The target was a hemerythrin-like domain-containing protein from an unclassified Microbulbifer, possibly a single domain of it: MDQDIKSQLRIIFRKSEEVFGAENSLGTPDLLPFCNSILELYKAASDMHMEFEEAFIEDFDIHKECTWELAQVCMYHLRLPKYKTHLEKRLKEARSAPDWRAIPVIEHILNAYEDPWKDKEMFYDTNS

The starting design was an 88-residue minibinder: SSKMKYPPVKKEDIFDALKELKRGKLTPEQKKLLKEIKKAAEEWDEVPSPEQIRKVISLLKEYKKKVKYEMKKGLIEENIEALEYMLQ

In silico complex, binder last:
């Protein structure tokens, strides 16, 4: 089992941004293989789930390598609790600042923890 | 609930929003509208006129009608609100 989970996640984040940002991208479905890779890492590294929390938090605050679209679909599946609490804190701060551009991004990542997730159909067929 | 007090919007804020809106697959109509929004904002000096602000708002509302992704709609809506605040 690879002990450098954060480095692996950052590689996935950067690669997904390249694919999703490309002119010939198919849109949000292009992010699904990257989300699945993260989910498989998460399952395989059951003793390192805190490193996943930290990687997503550090990316949100510092690295900015994960697009908010990838973060959204990842949280639909993972529902990382410390990441959620961190985003709730950052939403409160954004509203007070204000950092008005951050507000809709944070709100919609947090919506991926809800049932229903409003943007699920952008990634998945809602008729299944 | 209560309106947020917005700082004055700069054209760089609009360019930053457009960067986020461009990701993923876009129709030709969506690409055209994003270019029109960029062009309208590029005409701004440090302090845009009310007419320049209204033009960007109108284009953003038109673009919003063509967007399915709720997260993108939210970004567009927040930009519109910040711009409308400048007109008050």
């Amino acid at each position: 089992m690879d002990q450098d989970i954060k480095s692996q996640l950052r590689i996935i984040f950067r690669k997904s941004e390249e694919v999703f940002g490309a002119e010939n991208s198919l849109g949000t479905p292009d992010l699904l293989p990257f989300c699945n890779s993260i989910l498989e890492l998460y399952k395989a590294a059951s003793d390192m789930h805190m490193e996943f929390e930290e990687a997503f938090i550090e990316d949100f605050d510092i690295h900015k390598e994960c697009t908010w679209e990838l973060a959204q679909v990842c949280m639909y599946h993972l529902r990382l609790p410390k990441y959620k609490t961190h985003l709730e804190k950052r939403l409160k701060e954004a509203r007070s600042a204000p950092d008005w551009r951050a507000i809709p991004v944070i709100e919609h990542i947090l919506n991926a923890y809800e049932d229903p997730w409003k943007d699920k159909e952008m990634f998945y067929d809602t008729n299944s | 609930s209560s309106k947020m007090k917005y700082p004055p919007v700069k054209k760089e804020d609009i360019f930053d929003a457009l960067k986020e809106l461009k990701r993923g697959k876009l129709t030709p109509e969506q690409k055209k509208l994003l270019k029109e929004i960029k062009k309208a904002a590029e005409e701004w000096d440090e302090v845009p006129s009310p007419e320049q602000i209204r033009k960007v708002i109108s284009l953003l509302k038109e673009y919003k009608k063509k967007v399915k992704y709720e997260m993108k709609k939210g970004l567009i809506e927040e930009n519109i609100e910040a711009l409308e605040y400048m007109l008050q």

The site had two main patches. Around target W100, a loop tryptophan, gathered binder M4, Y6 and P7 from the N-terminal loop and E78, N79 and A82 from helix 4. Target W68, Q72, H108, D119 and M122 received binder residues 69 to 71, while helix 1 formed salt bridges with target R101. All structures and changes in binding described here were computed, and none was measured.

The first variant carried A82V, at an alanine resting against target W100. Predicted binding was weaker. Valine still met the tryptophan, but its branched side chain may have suited this helical position less well.

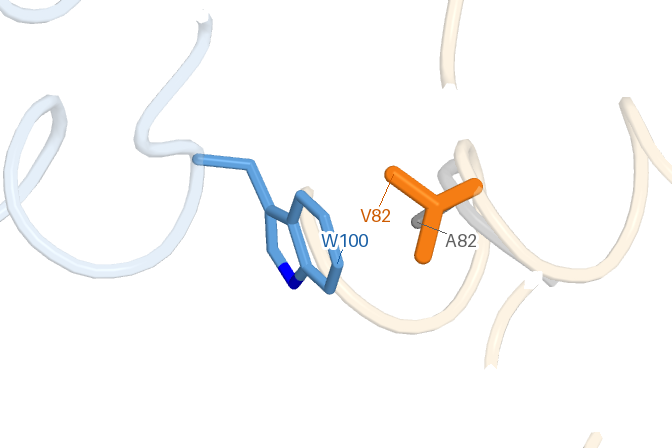
A82V beside target W100, with the old side chain gray, the new one orange and the target blue. The close-ups each come from a single predicted structure, whose polar contacts are dashed; the text counts only contacts that most of the models share.

Y69H, N79L and I80E came together. Binder Y69 had hydrogen-bonded to target Q72 and touched residues including M122 and F123; binder N79 lay on target W100, and I80 had no steady partner. The variant ranked far worse. It could not be placed reliably on the target, leaving the cause unresolved.

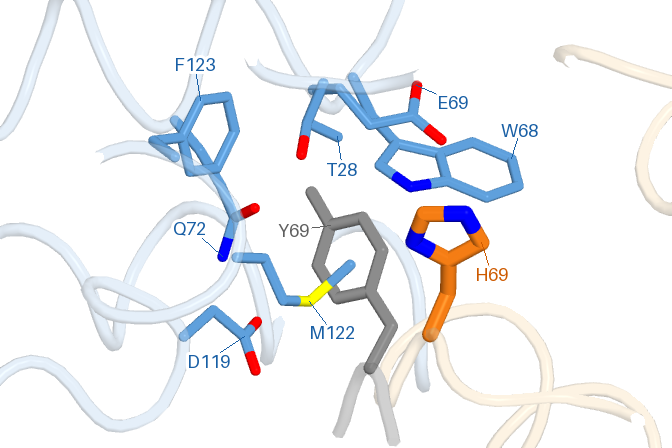
Y69H among target T28, E69, Q72, M122 and F123.

The next variant combined E20D, E70K and K72S. Binder E20 had touched target W68, the E70 backbone had bonded to target H108 and D119, and K72 made no lasting contact. The set was predicted to destabilize the complex greatly. No dependable binding geometry emerged, and no single substitution could be blamed.

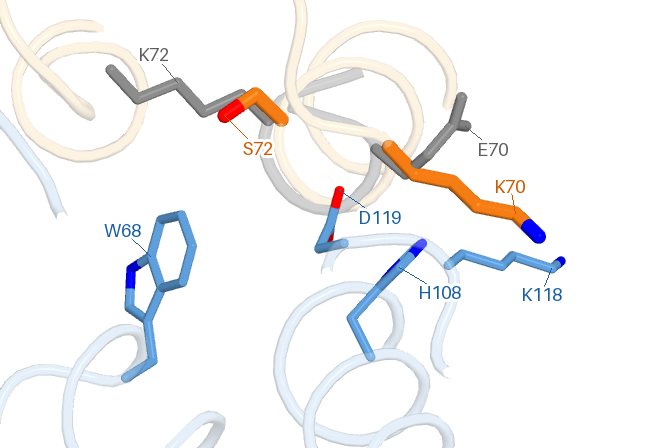
E70K and K72S laid onto the earlier pose, near target W68, H108, K118 and D119.

E78T shortened a glutamate lying against target W100 and P104. Predicted binding was essentially unchanged, and the starting design was retained. Threonine reached both partners, suggesting that the charge was dispensable.

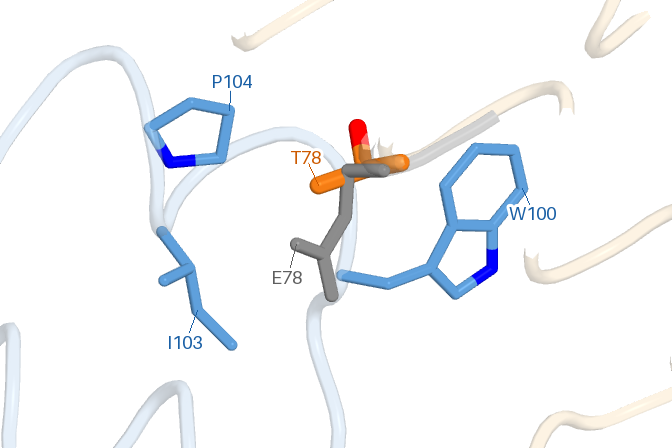
E78T with target W100, I103 and P104.

N79L alone replaced the amide beside target W100 with a hydrocarbon. It ranked about the same and was not kept. Leucine preserved the contact, while binder L75 gained the tryptophan and P7 lost it, perhaps an even trade.

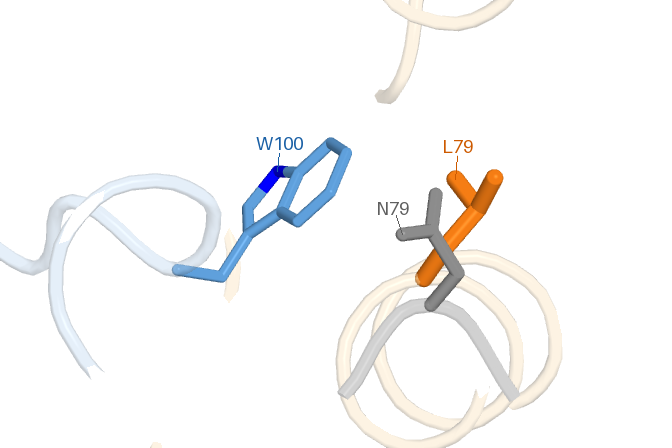
N79L beside target W100.

K72Y put an aromatic ring on helix 4, where lysine had found no steady partner. It was predicted to stabilize the complex and gave the best design so far. The tyrosine lay against target W68, E69 and M122 and hydrogen-bonded to E69. A ring covering nonpolar surface, with a hydroxyl for the nearby acid, probably outweighed the contacts lost by binder K25 and Y69.

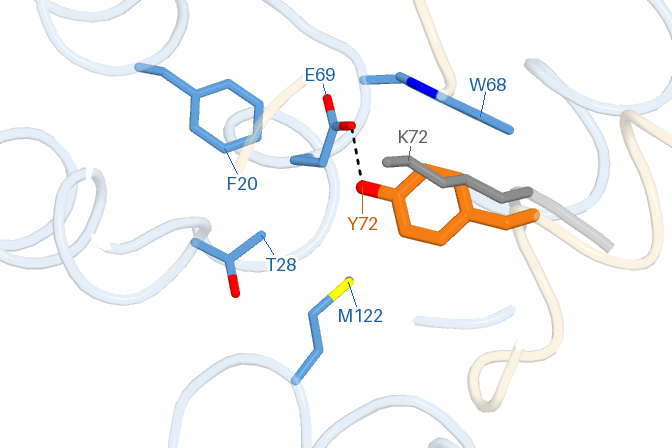
K72Y among target W68, E69 and M122.

With Y72 in place, N79L again replaced the asparagine on target W100. This time it was expected to reduce affinity. Leucine held the tryptophan, but binder P7 lost it and binder D13 no longer leaned on target R101. Those losses may have gone uncompensated in this background.

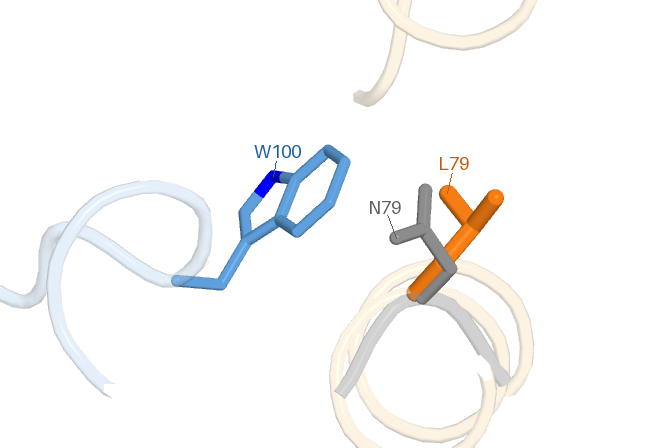
N79L and target W100.

Y69L exchanged a loop tyrosine, now resting on target E121 and M122, for an aliphatic residue. It was expected neither to help nor to hurt, and tyrosine stayed. Leucine touched target D119 and M122, so an aromatic ring seemed unnecessary here.

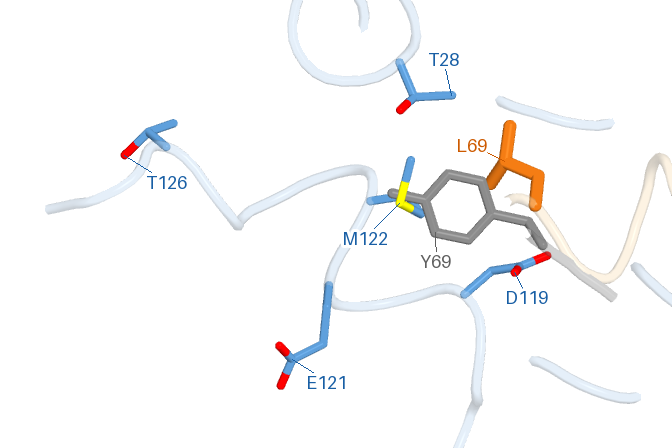
Y69L near target D119, E121 and M122.

K31R, E70D and M71R were introduced jointly. Binder K31 had no steady contact, E70 touched target K118, and M71 nestled among target W68, E69, Q72, H108 and M122; both E70 and M71 made backbone bonds to target D119. Predicted binding was far weaker. The binder shifted, with R31 meeting target L26, D70 disengaged, and R71 salt-bridged to target D119. Placing a charge in methionine's niche was a plausible, though unisolated, cause.

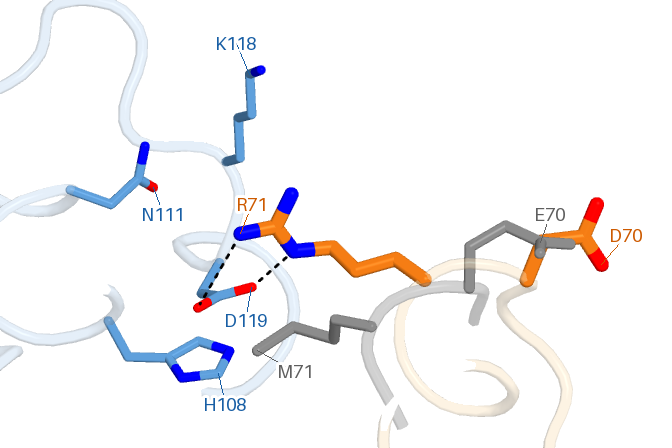
M71R and E70D near target H108, K118 and D119, with the old binder laid onto the new pose.

E20M, E70D and E78M altered three binder glutamates. The first had hydrogen-bonded to target W68 near the like-charged E69, the second had engaged target K118 and D119, and the third target W100 and P104. The variant ranked level with the best design so far and was set aside. M20 still met target W68 and M78 kept both partners, whereas D70 only grazed target H108. Relief of repulsion may have offset the lost hydrogen bonds.

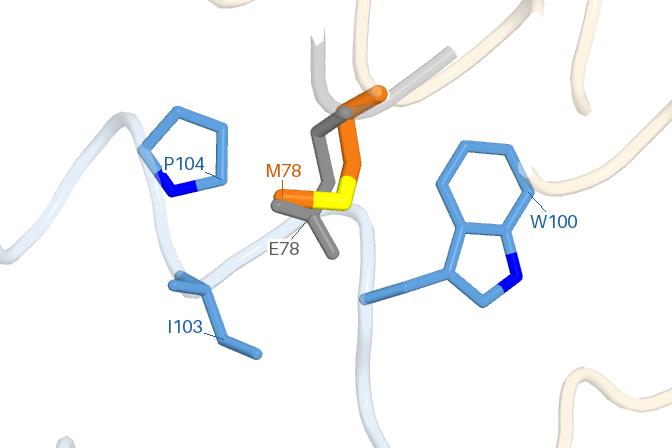
E78M with target W100, I103 and P104.

Y69S put a small polar residue where tyrosine had covered target E121 and M122. It was expected to hurt considerably. Serine still touched target M122 and gained a hydrogen bond to D119. Since leucine had been tolerated, the position probably needed nonpolar bulk more than another polar bond.

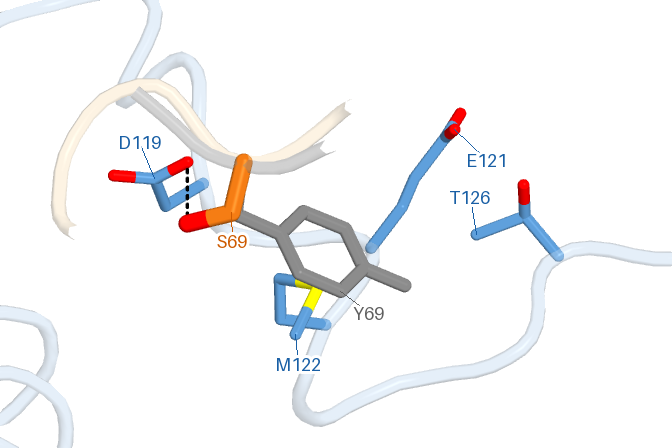
Y69S near target D119, E121 and M122.

P7W, G74P and E78R followed. Binder P7 had rested on target W100, G74 had skimmed target P104 and H108, and E78 had met target W100 and P104. The combination was expected to reduce affinity sharply. W7 only brushed target A97 and P98, P74 met target H108, and R78 kept the glutamate's partners. Proline may have strained helix 4, or the bulky tryptophan displaced its loop.

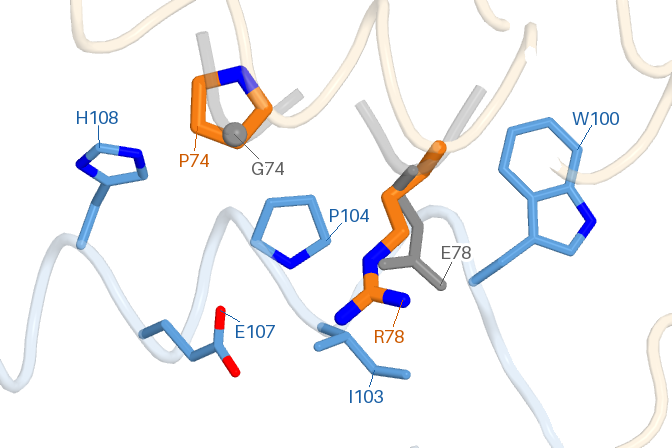
E78R and G74P with target W100, P104 and H108.

Another variant joined M4I, K25T and Y72W. Binder M4 had spanned target P98, W100 and I103, K25 had grazed the target loop around L26, and Y72 had engaged target W68, E69 and M122. It ranked far worse. T25 bonded to the backbone of target S25, but I4 retained only target P98 and W72 only target W68. Either loss could have mattered.

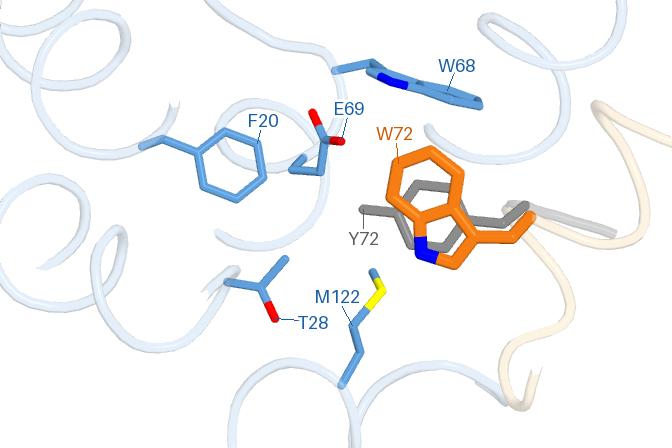
Y72W among target W68, E69 and M122.

M71L replaced the methionine lodged among target W68, E69, Q72, H108 and M122. It was predicted to destabilize the complex severely. Leucine kept the backbone bond to target D119 but missed target E69 and Q72, and binder E20 lost its bond to target W68. Methionine's longer, unbranched chain apparently supplied a fit that hydrophobicity alone could not.

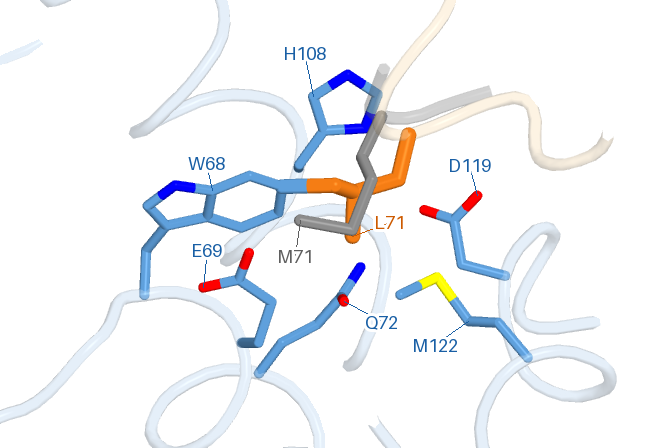
M71L surrounded by target W68, E69, Q72, H108 and M122.

E70G removed the side chain of a residue that touched target K118 and bonded through its backbone to target D119. Predicted binding was much weaker. Glycine made only glancing contact with target H108 and D119. Aspartate had lost the same interactions in a variant that held its rank, so the likelier cost was glycine's flexibility at the start of helix 4.

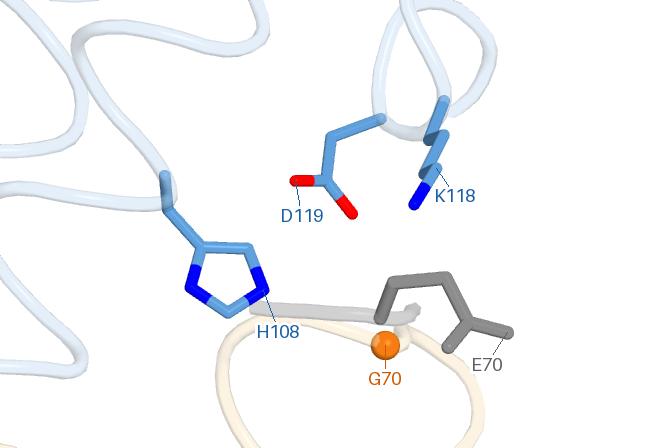
E70G near target H108, K118 and D119.

K5N, D13E and N79L were tried together. Binder K5 had brushed target P98, D13 had lain against target W100 and R101, and N79 against W100. The set was expected to enhance affinity and was kept. N5 and E13 touched the target only lightly, and L79 stayed on W100. Elsewhere, binder Y6 gained target P98, A17 gained target W100 as P7 lost it, and E20 formed a salt bridge with target R101. The benefit may have come from this resettling, and no one substitution could be credited.

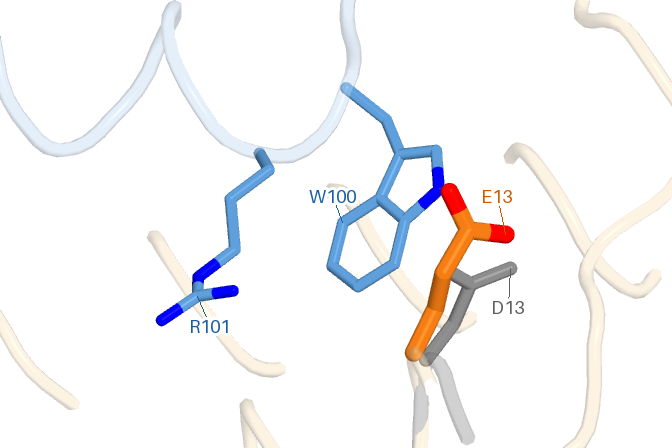
D13E beside target W100 and R101.

The best design overall carried K5N, D13E, K72Y and N79L, and it ranked better than the start, with a confidently modelled interface: SSKMNYPPVKKEEIFDALKELKRGKLTPEQKKLLKEIKKAAEEWDEVPSPEQIRKVISLLKEYKKKVKYEMYKGLIEELIEALEYMLQ

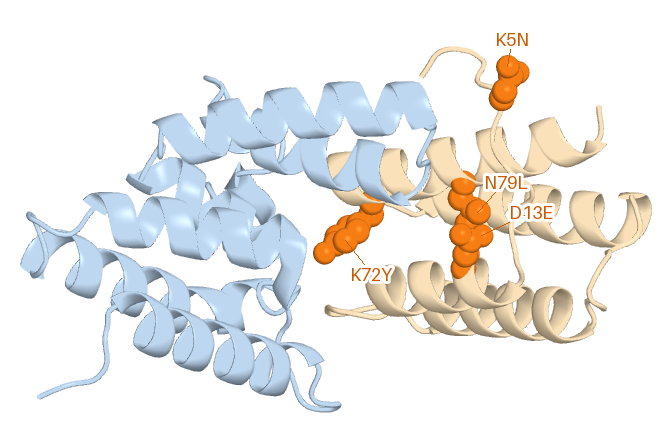
The final complex, with the target pale blue, the binder pale orange and the substituted side chains as orange spheres.

The predictions favored a binder anchored around the start of helix 4. That meant nonpolar bulk at position 69, backbone bonds from 70 and 71 to target D119, methionine at 71 reaching among target W68, Q72 and H108, and tyrosine at 72 to cover target W68 and bond to E69. Serine at 69, glycine at 70 and leucine at 71 were each very costly alone, while arginine at 71, tryptophan at 72 and proline at 74 were suspect only as parts of combinations.

Around target W100, the favored design offered a largely nonpolar enclosure of binder Y6, V9, A17, L79 and A82, with D16 and E20 pairing with target R101 alongside. Position 78 tolerated the loss of its charge, position 82 preferred alanine to valine, and leucine at 79 was no advantage by itself.